# Sequence edits to a minibinder against a CCCH zinc finger protein

The starting design is a helical minibinder of 65 residues that lays its second helix across a CCCH zinc finger protein from Lamiales. All structures here are computed, and every effect on binding is a judgment drawn from a predicted interface, with nothing measured.

Target sequence: MLLQMNGNKEFDVPSLTLKESSGLELTHDDFHDLLDEALYESDDFRMYGYKVTRCPRRYRHNWMSCPFMHFGEKARRRDPRLYNYVGILCPDHKDGMCLRGDSCVFAHGAFEHWLHPDKYRTRMCNARAFCSRRVCFFAHSVQELRQETCYPWY

Starting design: GRQEALREARRKMREARRELREAGGDEEARARASSILDMLQLLYQIVDNEDNPEAIAQLQRVIAQ

Backbone model:
Amino acid sequence: MLLQMNGNKEFDVPSLTLKESSGLELTHDDFHDLLDEALYESDDFRMYGYKVTRCPRRYRHNWMSCPFMHFGEKARRRDPRLYNYVGILCPDHKDGMCLRGDSCVFAHGAFEHWLHPDKYRTRMCNARAFCSRRVCFFAHSVQELRQETCYPWY
Amino acid sequence: GRQEALREARRKMREARRELREAGGDEEARARASSILDMLQLLYQIVDNEDNPEAIAQLQRVIAQ
Repeated sequence: MLLQMNGNKEFDVPSLTLKESSGLELTHDDFHDLLDEALYESDDFRMYGYKVTRCPRRYRHNWMSCPFMHFGEKARRRDPRLYNYVGILCPDHKDGMCLRGDSCVFAHGAFEHWLHPDKYRTRMCNARAFCSRRVCFFAHSVQELRQETCYPWY
Repeated sequence: GRQEALREARRKMREARRELREAGGDEEARARASSILDMLQLLYQIVDNEDNPEAIAQLQRVIAQ
């Protein structure tokens, strides 16, 4: 089953099978936790969708396990494909505020900075194949290692 | 330094998780706790993986919130 809960983007969600067995019942939170876990495996989603796409769920759920953006949540990221900002932390983004707003060419906060395509998985994870992190932003193999962008003017 | 920041981050994450469980239907409290946890989990991973002064400073700022 191909899951498309995140708008028009198609993410390959391999191995995800929702199964209801006799005597066992899944709540809405349980179902969405399983879907979110599969989405966390996608590098494209981590770079371009994680806390960028507004959450399509209309009921209460565990936001800590949800990769989508919620009203009132301050972890929002500008989409790096739509906004032309670089993977350098903004020096003027204090207390979540920058006077240049969405037009700023620097990353606002940790999520915009470390999940930026210029930074994501540009260094090796020190746990390598034994990493147990649910979401890890470091490369676990040479195939995952991405070229870091250097900004000579910085 | 780095190890102290990691210890403080774990303490702050426990505190924020408790706040999230206790928030109930208070959406502002949930948003606050969820945002702090998301930032802490990201920065903890970076600081835990390497000695990165910029990431340590970012983590310390979030802990102080």

The early part of binder helix 2 rests on target Trp63 and Met64. Further along, binder Leu42, Leu43 and Ile46 meet a hydrophobic surface that includes target Ala110, Phe111 and Trp114. At the helix's end, binder Asn49 hydrogen-bonds to the target backbone, flanked by salt bridges from Asp48 and Glu50 to target Arg133 and Arg123, respectively.

Each variant is built on and compared with the reference, the best design up to that point. Edited positions always belong to the binder.

## p.Gly25Glu

Gly25, in the loop before helix 2, only grazes target Arg60. With glutamate there, the variant is less likely to bind, by the model, and is dropped. It has no reliable pose, so contacts cannot explain the loss; the turn may need glycine's backbone freedom.

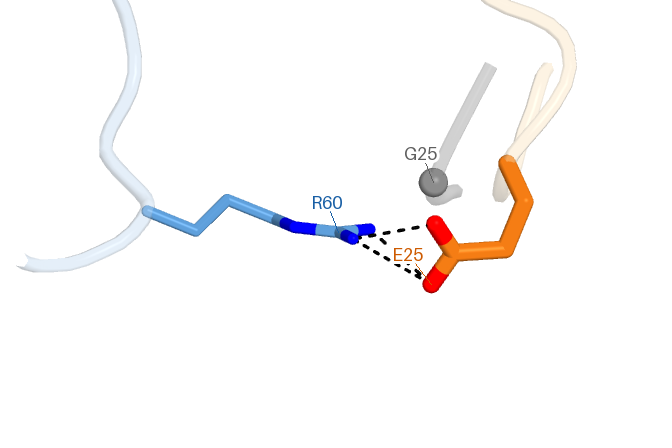
The p.Gly25Glu site beside target Arg60, with the old residue gray, the new one orange and target residues blue. Dashes in these pictures mark polar contacts in a single prediction; some don't hold up in repeat predictions, and the text doesn't count them.

## p.Ser35Asp

Ser35, on helix 2, hydrogen-bonds to the backbone of target Lys74. Aspartate is predicted to stabilize the complex, and this variant becomes the reference. Asp35 keeps the bond and also packs against Lys74, whose positive charge may offset the nearby target Glu73. Binder helix 3 gains contacts with target His113 and Trp114, which could also contribute.

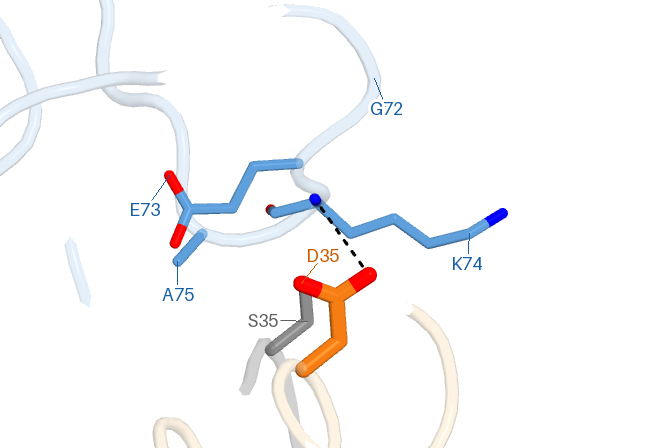
The p.Ser35Asp edit with target Gly72, Glu73, Lys74 and Ala75.

## p.Met39Ile

Met39 lies against target Phe111 from the middle of helix 2. Isoleucine makes the binder far less likely to bind, by the model, and is not kept. No dependable pose emerges. Isoleucine branches close to the backbone and may fit poorly where flexible methionine could adapt.

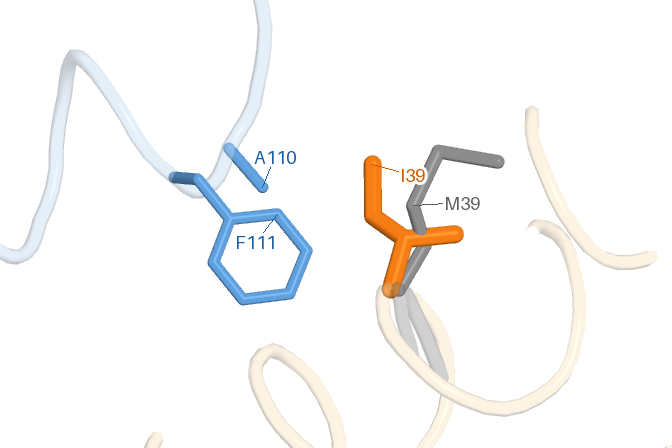
The p.Met39Ile variant overlaid on the reference pose, near target Ala110 and Phe111.

## p.Gln58Ile

From helix 3, Gln58 touches target Leu89 and hydrogen-bonds to Trp114. The edit to isoleucine is predicted to stabilize the complex and is carried forward. Ile58 trades those contacts for packing on the Trp114 ring, plausibly a good partner for a nonpolar side chain. Binder Ala31 and Ser34 also regain contact with target Trp63, so the benefit may not be wholly local.

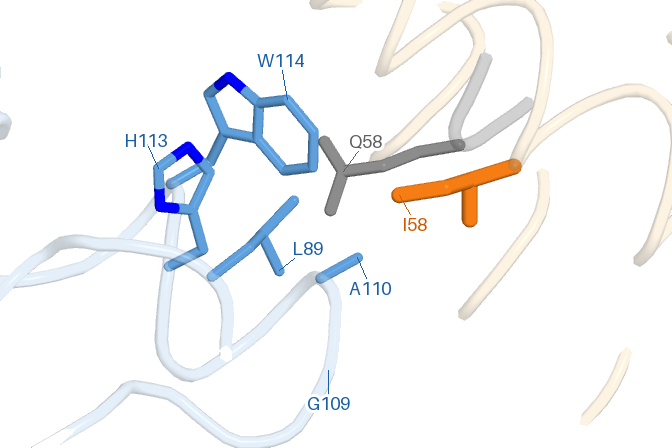
The p.Gln58Ile edit among target Leu89, Ala110, His113 and Trp114.

## p.Ala31Arg, p.Met39Glu and p.Ile58Gln

In the reference, Ala31 contacts target Trp63, Met39 contacts Ala75 and Phe111, and Ile58 contacts Trp114. Changing all three yields a design more likely to bind, by the model, and it becomes the reference.

Arg31 stays against Trp63. Glu39 keeps the Phe111 contact and adds a salt bridge to target Lys74. The restored Gln58 touches Leu89 and Trp114 and hydrogen-bonds to His113 and Trp114. The salt bridge is an appealing explanation, but no single edit can be credited.

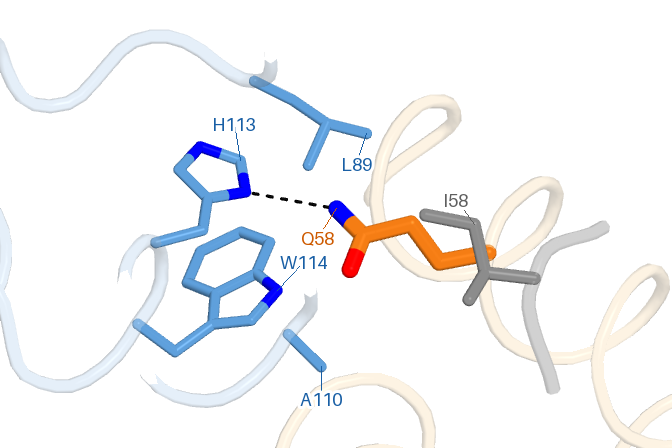
The p.Ile58Gln edit with target Leu89, Ala110, His113 and Trp114.

## p.Leu43Glu

Leu43, on helix 2, sits against target Ala110. Glutamate is predicted to destabilize the complex severely and is discarded. The model cannot place this variant with confidence. A carboxylate on this nonpolar patch would probably shed water without gaining a partner.

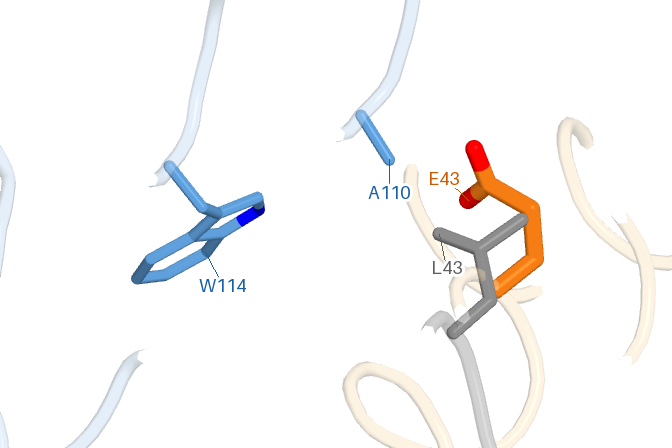
The p.Leu43Glu edit near target Ala110 and Trp114.

## p.Glu50Gly

Glu50, in the loop after helix 2, forms a salt bridge with target Arg123. Glycine leaves the predicted likelihood of binding essentially unchanged, and the reference stands. Gly50 makes no lasting target contact, suggesting that the glutamate's bridge contributes little net stability.

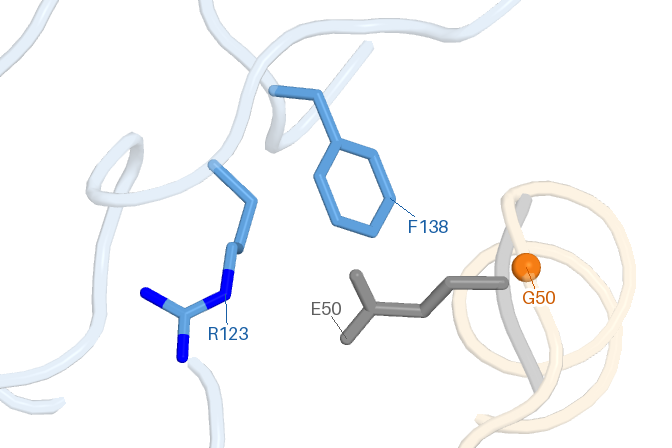
The p.Glu50Gly site beside target Arg123 and Phe138.

## p.Asp38Arg

Asp38, on helix 2, packs against target Met64 and Phe111, close to the like charge of Glu73. The arginine variant is less likely to bind, by the model, and is set aside. Arg38 retains the packing and hydrogen-bonds to target Tyr50 and the backbone of Trp63 and Met64, but approaches the positive Lys51. Repulsion and bulk may outweigh the added bonds.

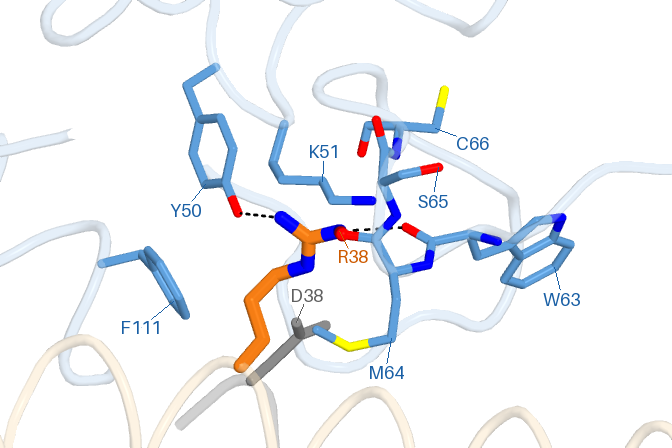
The p.Asp38Arg edit among target Tyr50, Lys51, Trp63, Met64 and Phe111.

## p.Ile46Leu

Ile46, late in helix 2, contacts target Trp114 and Phe138. Its isomer leucine is predicted to destabilize the complex, so isoleucine stays. Leu46 keeps both contacts and adds Phe137, while the hydrogen bond to target His113 passes from binder Gln58 to Glu54. The contacts offer no clear cause, though these aromatic rings may prefer isoleucine's shape.

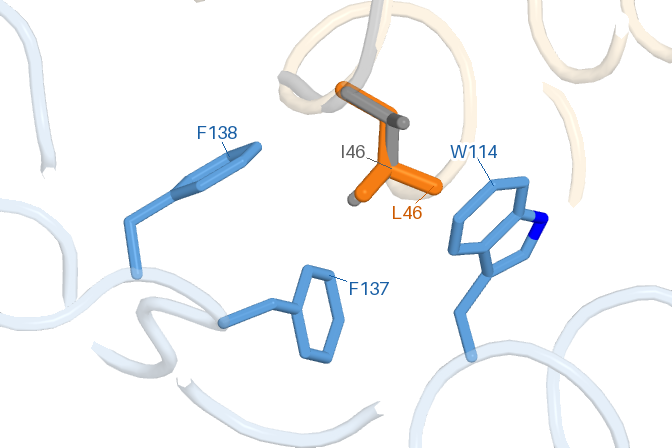
The p.Ile46Leu edit with target Trp114, Phe137 and Phe138.

## p.Glu50Asp

This edit shortens the loop glutamate that pairs with target Arg123. By the model, the resulting variant is more likely to bind, and it takes over as the reference. Asp50 preserves the salt bridge, while binder Gln45 loses a hydrogen bond to the target backbone. Since glycine was neutral, the gain may come from a shorter, less mobile side chain forming the bridge at lower cost.

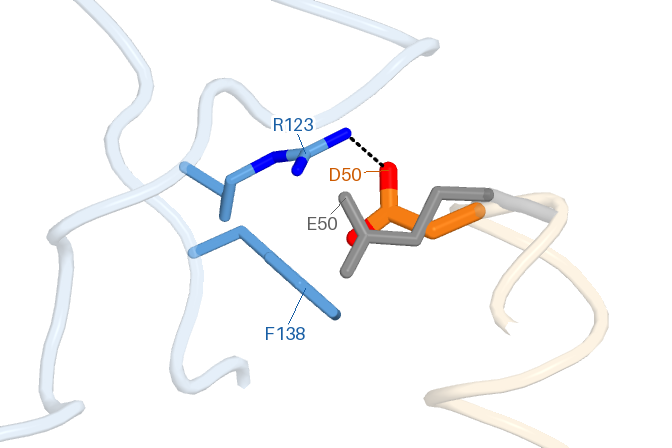
The p.Glu50Asp edit beside target Arg123 and Phe138.

## p.Glu39Lys

Glu39 packs against target Lys74 and forms a salt bridge with it. Reversing the charge is predicted to destabilize the complex greatly, and glutamate is retained. The variant has no trustworthy pose. Repulsion from Lys74 is the likely cause, since uncharged methionine was tolerated without the bridge.

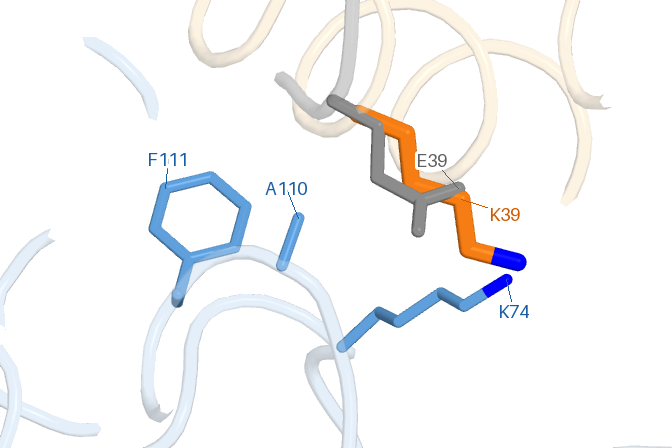
The p.Glu39Lys variant overlaid on the reference pose, near target Lys74, Ala110 and Phe111.

## p.Asp38Ser

Asp38 still lies against target Met64 and Phe111, near the negative Glu73. With serine, the design is more likely to bind, by the model, and becomes the reference. Ser38 touches only Phe111 and removes the like-charge pairing. Taken with the arginine result, this suggests that a site bordered by both Glu73 and Lys51 suits a small, neutral residue.

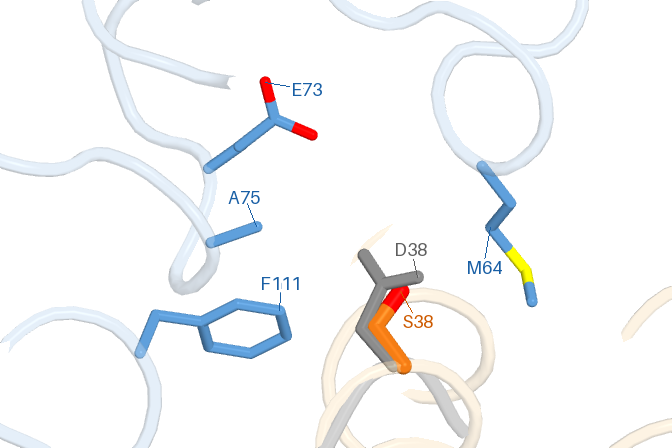
The p.Asp38Ser edit among target Met64, Glu73, Ala75 and Phe111.

## p.Leu42Lys, p.Ile46Phe and p.Asp48Ser

Leu42 contacts target Ala110, Phe111 and Leu115, and Ile46 contacts Trp114 and Phe138. Asp48 pairs with target Arg133 and bonds to Asn126 through its own backbone. Together, the edits are predicted to destabilize the complex sharply, and none is kept. No credible pose remains. Burying a lysine, crowding in a ring or losing a salt bridge could each be responsible, and this variant cannot separate them.

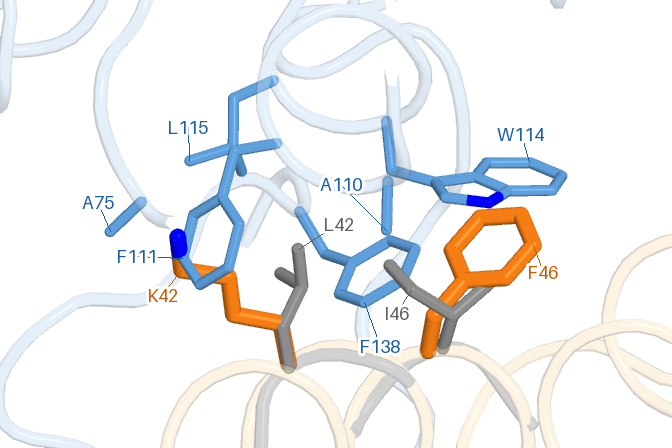
The p.Leu42Lys and p.Ile46Phe edits overlaid on the reference pose, with target Ala110, Phe111, Trp114, Leu115 and Phe138.

## p.Gln41Asn

Gln41, on helix 2, makes only glancing contact with target Met64. Asparagine is predicted neither to stabilize nor to destabilize the complex appreciably, so the reference is unchanged. Asn41 is equally marginal, probably leaving little for the shorter amide to affect.

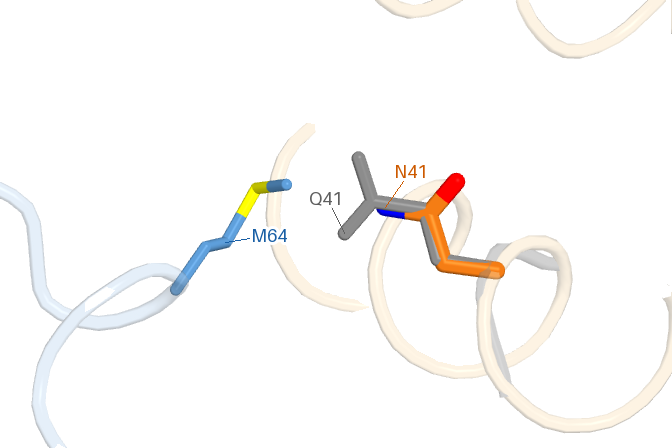
The p.Gln41Asn edit near target Met64.

## p.Gln45Met

Gln45, also on helix 2, rests against target Arg133. The methionine variant is about as likely to bind, by the model, and is not adopted. Met45 adds contact with target Phe138, while binder Ser34 loses contact with Met64. These changes may cancel, and the amide appears dispensable.

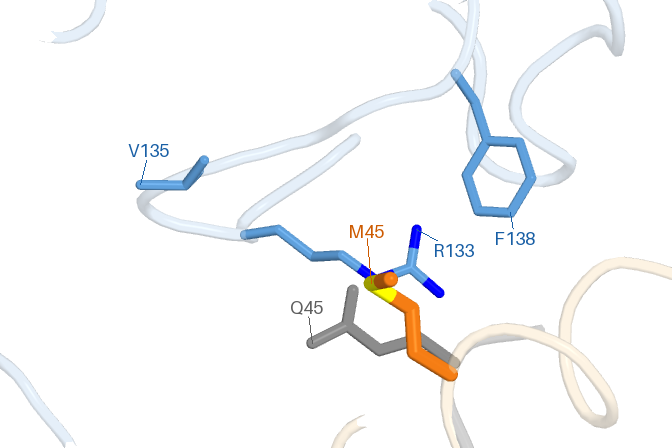
The p.Gln45Met edit with target Arg133, Val135 and Phe138.

## p.Arg31Pro, p.Asn52Asp and p.Gln58Glu

Arg31 now only brushes target Trp63 and Gly72, as the loop residue Asn52 does Trp114. Gln58 packs on target Leu89 and Trp114 and hydrogen-bonds to His113 and Trp114. The combination is predicted to destabilize the complex and is dropped.

Pro31 has no stable target contact, Asp52 packs on Trp114, and Glu58 keeps the hydrogen bonds but loses the packing. Proline may distort helix 2, or the new charges may be poorly accommodated; the individual effects are unresolved.

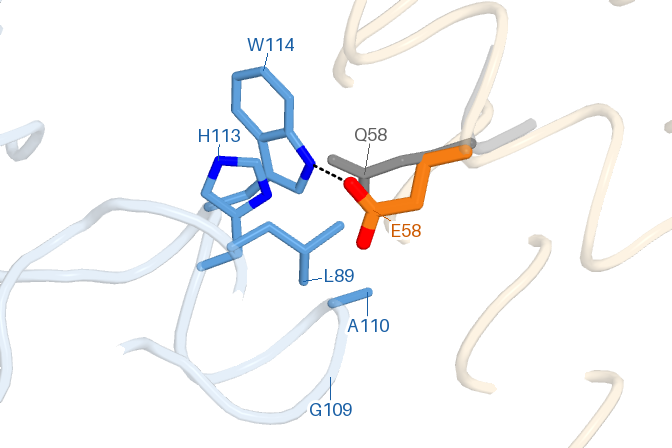
The p.Gln58Glu edit among target Leu89, Ala110, His113 and Trp114.

## The final design

The best design carries p.Ala31Arg, p.Ser35Asp, p.Asp38Ser, p.Met39Glu and p.Glu50Asp, with position 58 back at glutamine. By the model, it is far more likely to bind than the starting design, and its interface is predicted with confidence.

Final design: GRQEALREARRKMREARRELREAGGDEEARRRASDILSELQLLYQIVDNDDNPEAIAQLQRVIAQ

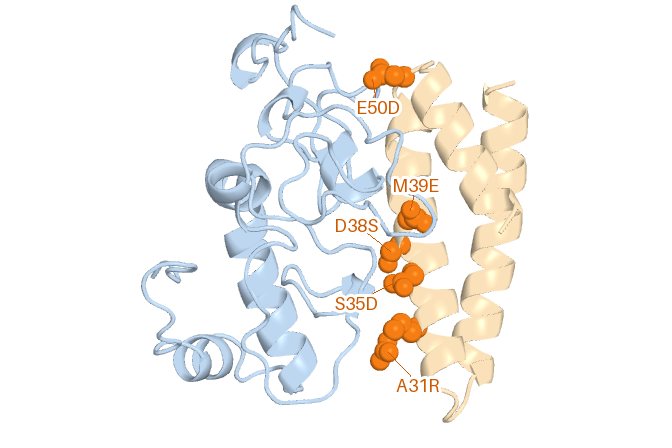
The final complex, with the target pale blue, the binder pale orange and side chains that differ from the start as orange spheres.

## What the target wants from a binder

The predictions favor an aliphatic core of binder Leu42, Leu43 and Ile46 against target Ala110, Phe111, Trp114, Leu115 and Phe138. They disfavor glutamate at 43 and even leucine at 46; position 42 was changed only in combination.

Beside this core, they favor acidic residues at binder positions 35 and 39, facing target Lys74, and a small neutral residue at 38. Lysine or isoleucine at 39, arginine at 38 and glutamate in place of Gly25 are best avoided.

At the far end, the modelled interface rests on binder Asn49 bonding to the backbone of target Met124 and Asn126, and on Asp48 pairing with Arg133, though neither was tested alone. Aspartate is the favored partner for target Arg123 at binder position 50. Position 58 can engage target Trp114 through either isoleucine's packing or glutamine's hydrogen bonds, while positions 41 and 45 appear tolerant of the modest changes tried.